# Side-chain changes in a minibinder against an actinomycete monooxygenase

A phenylalanine on a β-strand, bordered by helices rich in charged residues, marks the binding site on this antibiotic biosynthesis monooxygenase from Actinomycetes. The binder is a helical protein of 74 residues. All structures and effects described here are predictions from a model, and none has been checked by experiment.

Target sequence: MKGSVRVLLHLRVPPGEENRVEDLYHRVSRELEGTPGLLRNELLQGLAVPEEWAVLSEWRDTDAFRAWENGPHHRDATAPLRPYQNRAAGSVFGLYEVRAEY

Starting binder: STLAEELEKAAMKTLSFLIRMLSPEAFERAIERLRNSGSPALQYYVRQFDEEDREWEESRNRFRRENFGDEASQ

Folding the sequences together gives this model.
């Protein structure tokens, strides 16, 4: 939907830790259930670089995402994945507004 | 590395995983108990965890400034 927001949390998952990261992702996603404006989220593994993963979340609009990020629970809900955040590119997050879709 | 070192690494990975699977409230209690344990090894682990947490907060705050400005979190 035009105006909706996509947020990427970039992760680096060492070989042998894939199942552990998946379990932590499910724990995080369970805490996020019912969050106003959160439409879905997905755990993605890179095809070109299999250790580079991401959580892609879809938000109704920027206000919904900002309200969640400003709230008291976002830090605690996402804390389990912190050890796997990918800091190699200098930014751990990507933020995009949808300008078009089919 | 020695077998003892490998077992310690595995034990610490397991402990970290289990703690992170706890509810937020139980997680905070577990970390506080480890911090107050009197064990230098466990206290060192908690300090490393606190440092990673602080670095994450700094990265998040930088992201927020770049995308929403400083007043996103009062």
């Amino acid at each position: 939907m035009k105006g909706s927001v996509r947020v990427l949390l970039h992760l680096r998952v060492p070989p042998g830790e894939e199942n552990r990261v998946e379990d932590l992702y499910h724990r995080v996603s369970r805490e996020l259930e019912g969050t106003p404006g959160l439409l879905r989220n997905e755990l993605l593994q890179g095809l070109a670089v299999p250790e580079e993963w991401a959580v892609l979340s879809e938000w109704r609009d920027t206000d919904a995402f900002r309200a969640w990020e400003n709230g008291p629970h976002h830090r605690d809900a996402t804390a389990p994945l912190r050890p796997y955040q990918n800091r190699a590119a200098g930014s751990v997050f990507g933020l995009y507004e949808v300008r078009a879709e089919y | 590395s020695t077998l003892a070192e490998e077992l310690e690494k595995a034990a610490m990975k397991t402990l970290s995983f289990l703690i992170r699977m706890l509810s937020p409230e139980a997680f905070e209690r577990a970390i506080e108990r480890l911090r107050n344990s009197g064990s230098p090894a466990l206290q060192y682990y908690v300090r490393q965890f606190d440092e990673e947490d602080r670095e994450w907060e700094e990265s998040r705050n930088r992201f927020r400034r770049e995308n929403f400005g400083d007043e996103a979190s009062q």

Binder helix 3 lies across that phenylalanine, target Phe93, while helix 1 meets the target around Leu24. Each mutant is compared with the template, the best design up to that point.

## Phe68Ile

Binder Phe68, at the end of helix 3, rests against target Thr62, Phe65, Arg66 and Leu95. Isoleucine here is predicted to impair binding. The mutant cannot be placed reliably on the target, but a shorter, branched side chain probably covers less of this patch than the ring.

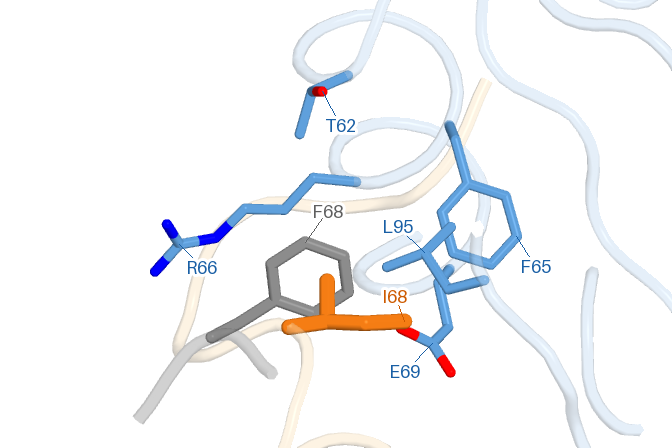
Phe68Ile overlaid on the template's pose, with the old side chain gray, the new one orange, and target Thr62, Phe65, Arg66, Glu69 and Leu95 blue. In every panel, a dashed line is a polar contact in that particular model; the description keeps to bonds found in a majority of the models.

## Arg64Ser

In helix 3, Arg64 forms a salt bridge with target Glu69 and a hydrogen bond with Asn70. The serine mutant comes out behind in the prediction. Its placement is uncertain, though serine lacks the charge and probably the reach to serve both partners.

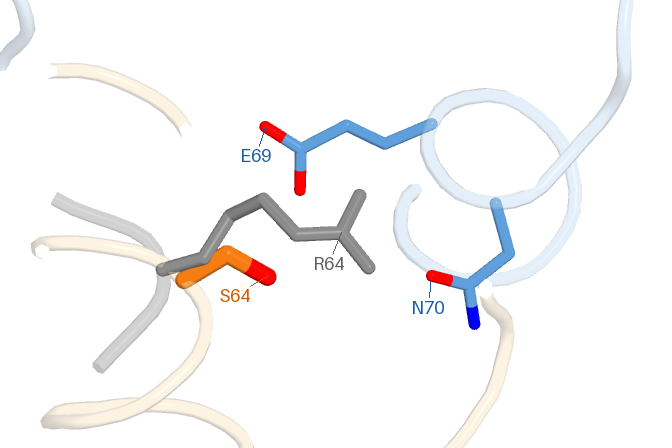
Arg64Ser overlaid on the template's pose, beside target Glu69 and Asn70.

## Lys13Asn + Phe17Asp + Arg20Trp

On helix 1, Lys13 pairs with target Glu17, and Phe17 lies against target Arg20, Asp23 and Leu24. The binder's own Arg20 meets target Pro80 and Pro83 and hydrogen-bonds to the Ala79 backbone. This mutant is predicted to bind more weakly. No dependable pose emerges, but losing a salt bridge and putting aspartate near target Asp23 could both contribute.

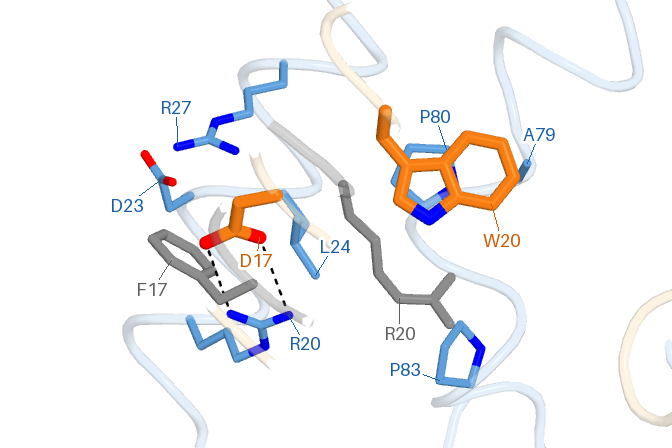
Arg20Trp and Phe17Asp with target Arg20, Asp23, Leu24, Arg27, Ala79, Pro80 and Pro83.

## Phe27Ala + Glu52Leu + Arg62Glu

Phe27 in helix 2 has no lasting target contact, while Glu52 and Arg62 in helix 3 only graze target Arg87 and Gly90, respectively. Together the changes are predicted to improve binding, and the mutant becomes the template.

Leu52 now rests on target Pro83, Glu62 brushes Arg87, and Ala27 stays out of contact. Binder Ser59 gains contact with target Phe93, and binder Glu28 no longer sits near the like charge of target Asp76. Better packing and less repulsion may both help, though no single change can be credited.

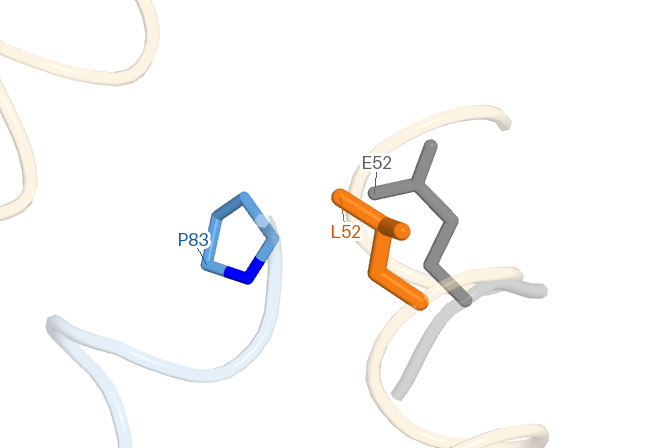
Glu52Leu beside target Pro83.

## Arg60Lys + Asp70Ser

Arg60 in helix 3 leans on target His74 and holds Glu69 by a salt bridge and a hydrogen bond to its backbone. Asp70, in the following loop, pairs with target Arg66. The mutant comes out far behind, with no trustworthy pose. Lysine may not reproduce arginine's hydrogen bonding, and serine gives up a charge pair.

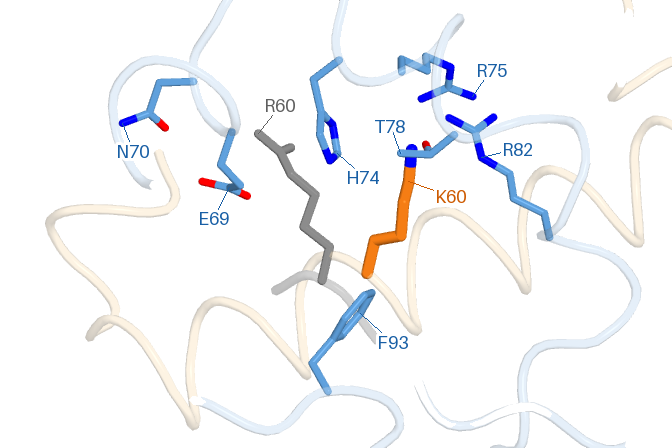
Arg60Lys overlaid on the template's pose, among target Glu69, Asn70, His74, Arg75, Thr78, Arg82 and Phe93.

## Phe17Leu + Leu22Glu + Trp56Tyr

Phe17 covers target Arg20, Asp23 and Leu24, and loop residue Leu22 makes a backbone hydrogen bond to target Arg27. Trp56 in helix 3 nestles among target Leu9, Thr78, Arg82, Gln85 and Phe93. These changes are predicted to impair binding severely. The new contacts are unresolved, but shrinking two aromatic side chains plausibly loosens both helices' hold.

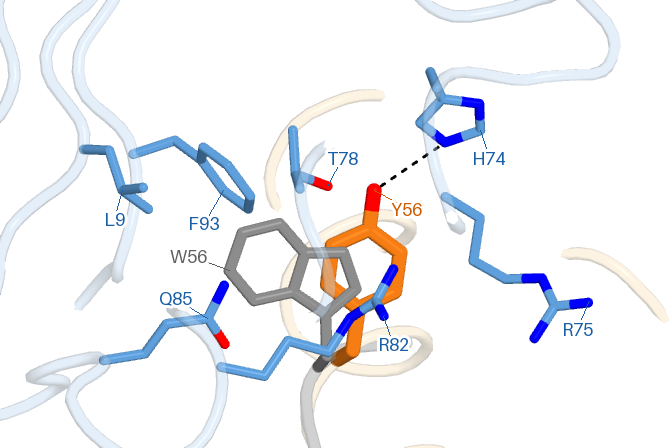
Trp56Tyr among target Leu9, His74, Arg75, Thr78, Arg82, Gln85 and Phe93.

## Arg60Trp

This change replaces the binder arginine that engages target Glu69 and His74. The mutant is predicted to bind more tightly and is carried forward.

Trp60 lies against target Trp68, Glu69, His74 and Phe93 and hydrogen-bonds to Glu69. Binder Leu52, Glu55 and Phe63 gain contacts with target Gln85, Arg87 and Gly94, respectively, while Asp53 loses its salt bridge to target Arg75. The indole's fit among aromatic neighbours seems to outweigh the lost charge pairs.

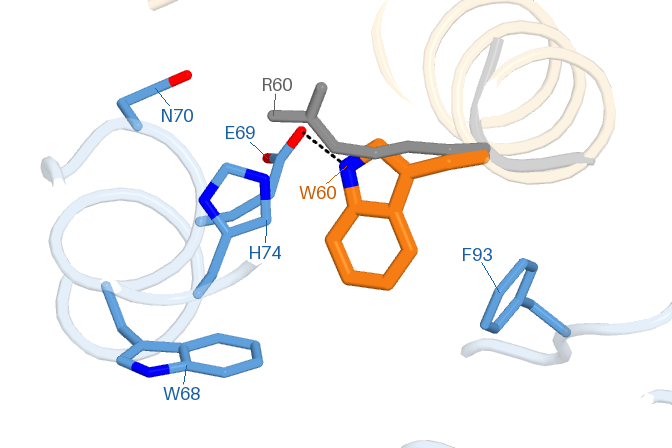
Arg60Trp among target Trp68, Glu69, Asn70, His74 and Phe93.

## Thr14Trp + Pro24Thr + Trp60Lys

Thr14 in helix 1 hydrogen-bonds to target Arg20, Pro24 in helix 2 touches target Asp76, and Trp60 occupies the aromatic patch. The prediction puts this mutant far behind. Its pose is unsettled. Lysine at position 60 again accompanies a large setback, suggesting that a broad, flat group matters, although both lysine mutants carry other changes.

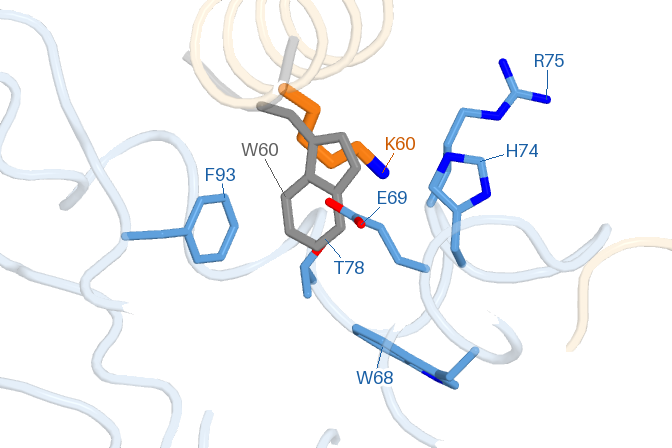
Trp60Lys among target Trp68, Glu69, His74, Arg75, Thr78 and Phe93.

## Phe68Tyr

A hydroxyl is added to the binder ring that contacts target Thr62, Phe65, Arg66 and Leu95. The mutant is predicted to bind more weakly.

Tyr68 keeps target Arg66 and Leu95 and hydrogen-bonds to Glu69, but leaves Thr62 and Phe65. Farther away, binder Arg20 approaches the like charge of target Arg82. Taken with the isoleucine result, this suggests that the patch prefers a ring without a polar tip.

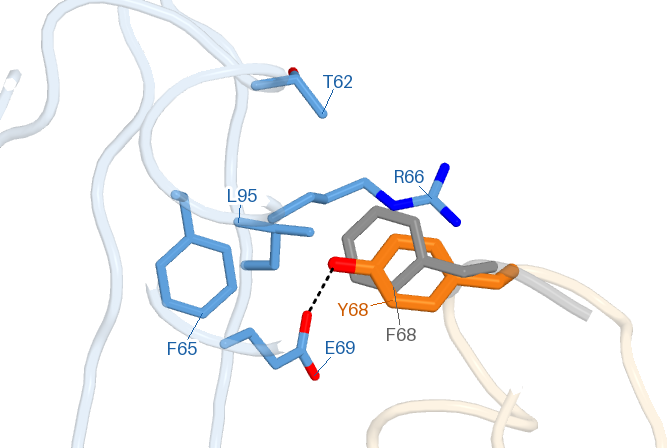
Phe68Tyr with target Thr62, Phe65, Arg66, Glu69 and Leu95.

## Ser59Glu + Arg64Met + Phe68Asp

Ser59 in helix 3 hydrogen-bonds to target Arg87 and fits against Val92 and Phe93. Arg64 holds target Glu69 and Asn70, and Phe68 covers the patch around target Phe65. A large loss of binding is predicted, and no reliable pose remains. Crowding at position 59, a lost salt bridge and a charge on a largely nonpolar patch are all possible causes.

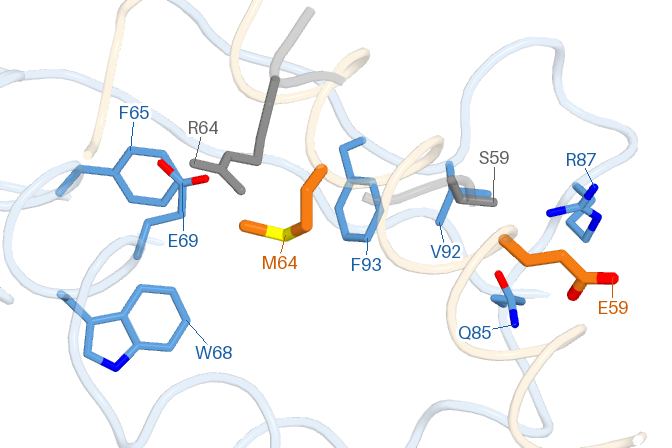
Ser59Glu and Arg64Met overlaid on the template's pose, with target Phe65, Trp68, Glu69, Gln85, Arg87, Val92 and Phe93.

## Tyr44Lys + Glu57Asp

In helix 3, Tyr44 makes no consistent target contact, while Glu57 lies along target Arg75 and forms a salt bridge with it. The mutant comes out ahead in the prediction, and both changes enter the template.

Asp57 keeps the salt bridge, and Lys44 remains off the interface. Binder Asp53 settles against target Arg82, although binder Arg20 also nears that positive charge. These contacts do not clearly explain the gain.

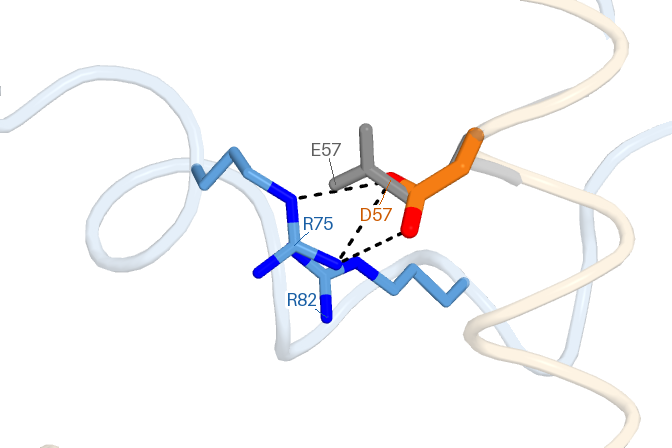
Glu57Asp beside target Arg75 and Arg82.

## Thr14Ala

Binder Thr14 hydrogen-bonds to target Arg20. With alanine, predicted binding is essentially unchanged, and the template keeps threonine. Ala14 only skims the arginine, so this hydrogen bond appears to contribute little, perhaps because water can replace it.

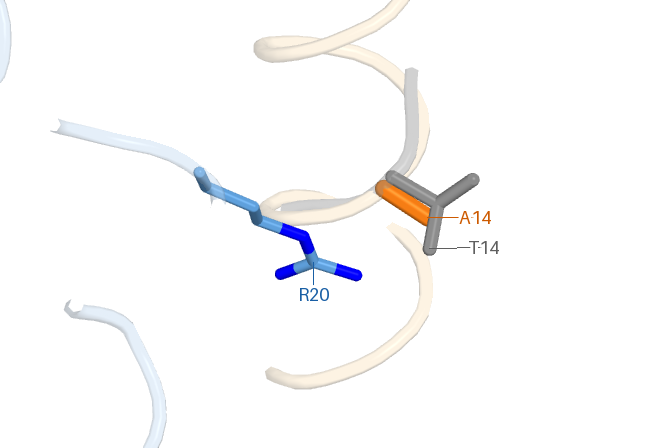
Thr14Ala beside target Arg20.

## Arg20Lys + Leu52Ala + Asp53Gln

Binder Arg20 contacts target Ala79, Pro80 and Pro83. Leu52 also touches target Pro83, and Asp53 pairs with target Arg82. This mutant is predicted to bind much more weakly.

Lys20 lies against target Leu24 and Pro83, Ala52 retains only a backbone hydrogen bond to target Gln85, and Gln53 scarcely reaches target Arg75 and Arg82. Binder Lys13 and Thr14 also lose their polar partners. The cost probably reflects several of these losses together.

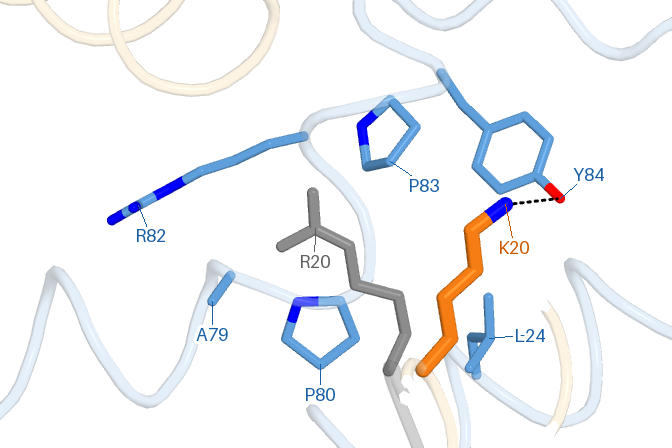
Arg20Lys with target Leu24, Ala79, Pro80, Arg82, Pro83 and Tyr84.

## Glu55Trp + Asp57Gly

Glu55 in helix 3 lies against target Arg87 and makes a backbone hydrogen bond with it, while Asp57 pairs with target Arg75. The changes are predicted to impair binding greatly. The bound arrangement is uncertain, but two acids disappear from beside an arginine-rich surface, and glycine may destabilize the helix.

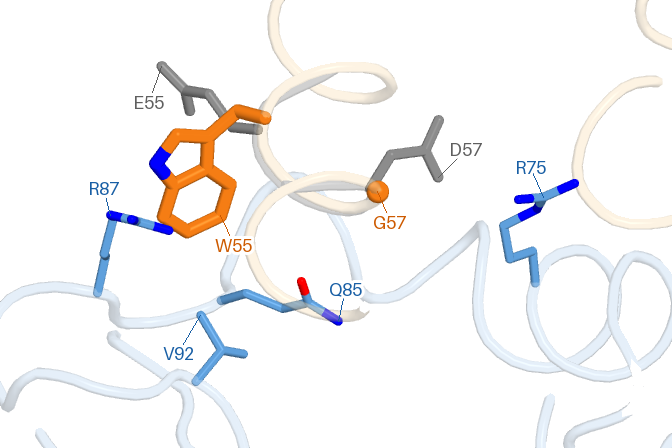
Glu55Trp and Asp57Gly with target Arg75, Gln85, Arg87 and Val92.

## Asp70Pro

Binder Asp70 forms a salt bridge with target Arg66 but also sits near the negative Glu69. Proline comes out level in the prediction and is not adopted. It has no persistent target contact, so the lost attraction and the relieved repulsion may roughly cancel.

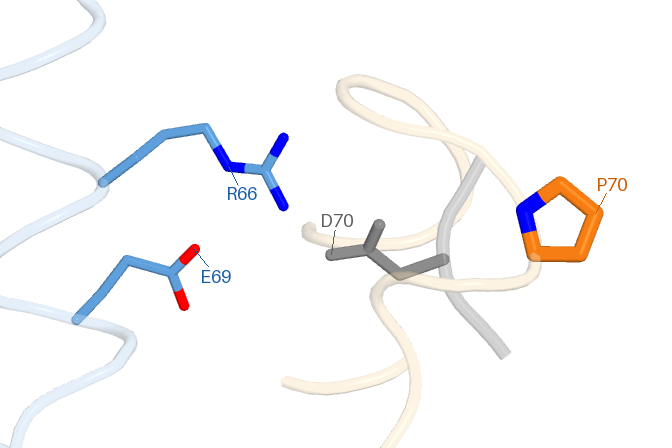
Asp70Pro beside target Arg66 and Glu69.

## Met21Phe + Asp70Tyr

Met21 ends helix 1 against target Leu24 and Arg27, with a backbone hydrogen bond to the latter, and Asp70 pairs with target Arg66. Weaker binding is predicted for this mutant.

Phe21 keeps methionine's contacts and adds target Asp23, whereas Tyr70 finds no steady partner. Binder Trp60 loses its hydrogen bond to target Glu69. Since proline is tolerated at position 70, the missing salt bridge alone is an unlikely explanation, and the cause stays unclear.

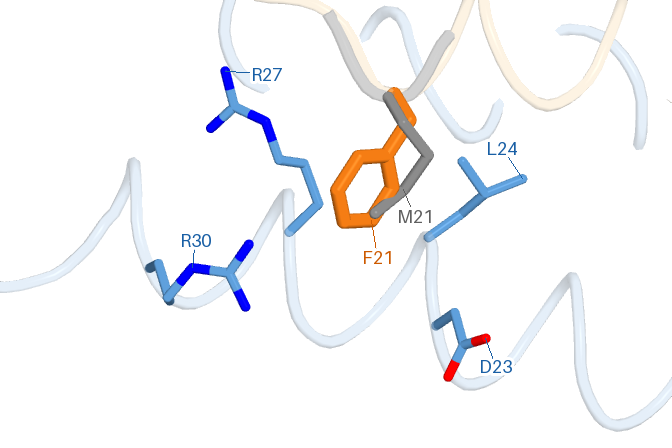
Met21Phe with target Asp23, Leu24, Arg27 and Arg30.

## Leu52Glu

Binder Leu52 rests on target Pro83 and makes a backbone hydrogen bond to Gln85. Returning to the starting glutamate is predicted to improve binding, and this mutant becomes the template.

Glu52 keeps both contacts. Binder Trp56 gains a backbone hydrogen bond to target Gln85, while binder Arg20 loses its bond to target Ala79. An acid may suit the nearby target arginines, although Glu52 makes no salt bridge. The result also hints that leucine was not the source of the earlier three-change gain.

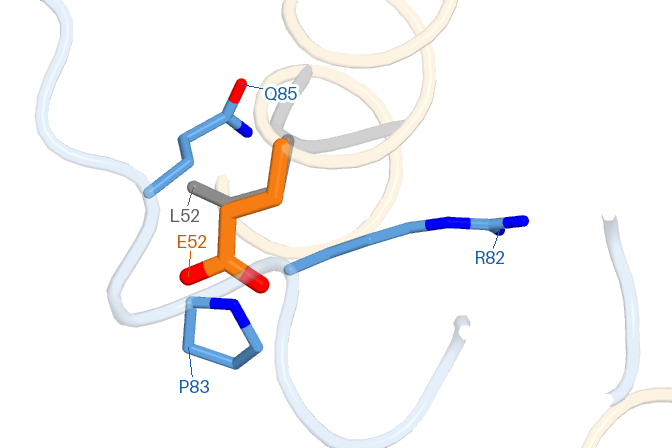
Leu52Glu with target Arg82, Pro83 and Gln85.

## Thr14Leu + Arg20Phe + Asp57Glu

Thr14 hydrogen-bonds to target Arg20, binder Arg20 lies over target Pro80 and Pro83, and Asp57 pairs with target Arg75. This mutant falls far behind in the prediction.

Leu14 hardly meets its target arginine, Phe20 shifts to target Ala79 and Pro80, and Glu57 keeps the salt bridge. Binder Met21 trades its packing against target Arg27 for Asp23. A displaced helix 1 may be responsible, but the changes cannot be separated.

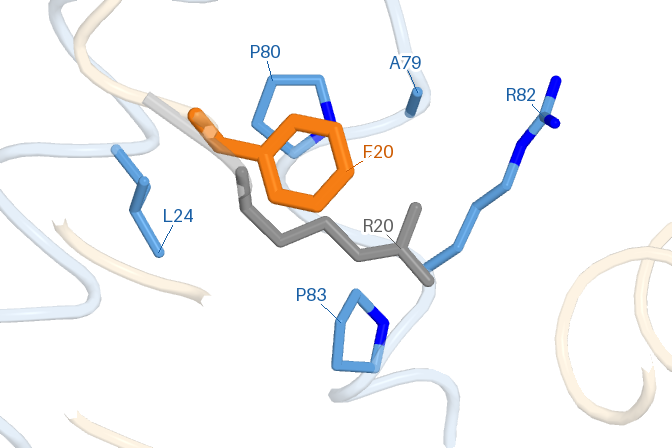
Arg20Phe with target Leu24, Ala79, Pro80, Arg82 and Pro83.

## The resulting design and what the target favors

The best design is the template produced by Leu52Glu: STLAEELEKAAMKTLSFLIRMLSPEAAERAIERLRNSGSPALQKYVRQFDEEDREWDESWNEFRRENFGDEASQ

It differs from the start by Phe27Ala + Tyr44Lys + Glu57Asp + Arg60Trp + Arg62Glu. It is predicted to bind much more tightly than the start, and its interface is modelled with confidence.

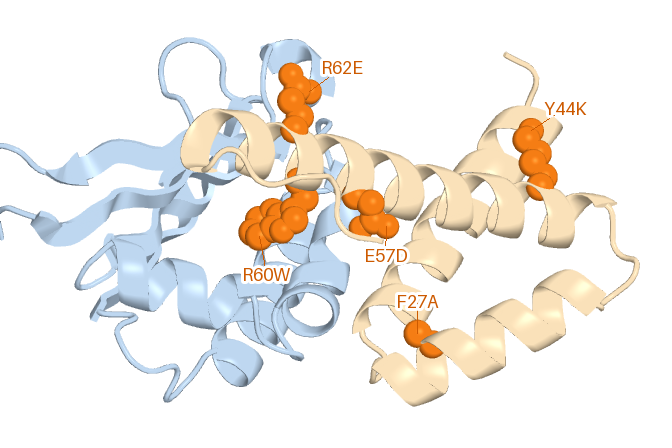
The final complex, with the target pale blue, the binder pale orange, and side chains that differ from the start as orange spheres.

The predictions favor an aromatic face on binder helix 3. Trp56, Trp60 and Phe63 surround target Phe93, and Phe68 covers target Phe65 and Leu95. Single changes support tryptophan over arginine at position 60, and phenylalanine over isoleucine or tyrosine at 68. The case for Trp56, Phe63 and a small Ser59 rests on contacts or combined changes.

Around this face, the predictions favor complementary charges: binder Arg64 for target Glu69, acids at 53, 57 and 58 for target Arg82, Arg75 and Arg87, and glutamate at 52. On helix 1 they favor keeping Lys13, Phe17, Arg20 and Met21, although none is changed alone. Alanine at 14 and proline at 70 are tolerated.

The predictions argue against shrinking the interface aromatics, adding polarity at position 68 or cutting Arg64 back to serine. Less directly, they also disfavor lysine at 60, replacing binder Arg20, and removing the helix 3 acids that face the target's arginines.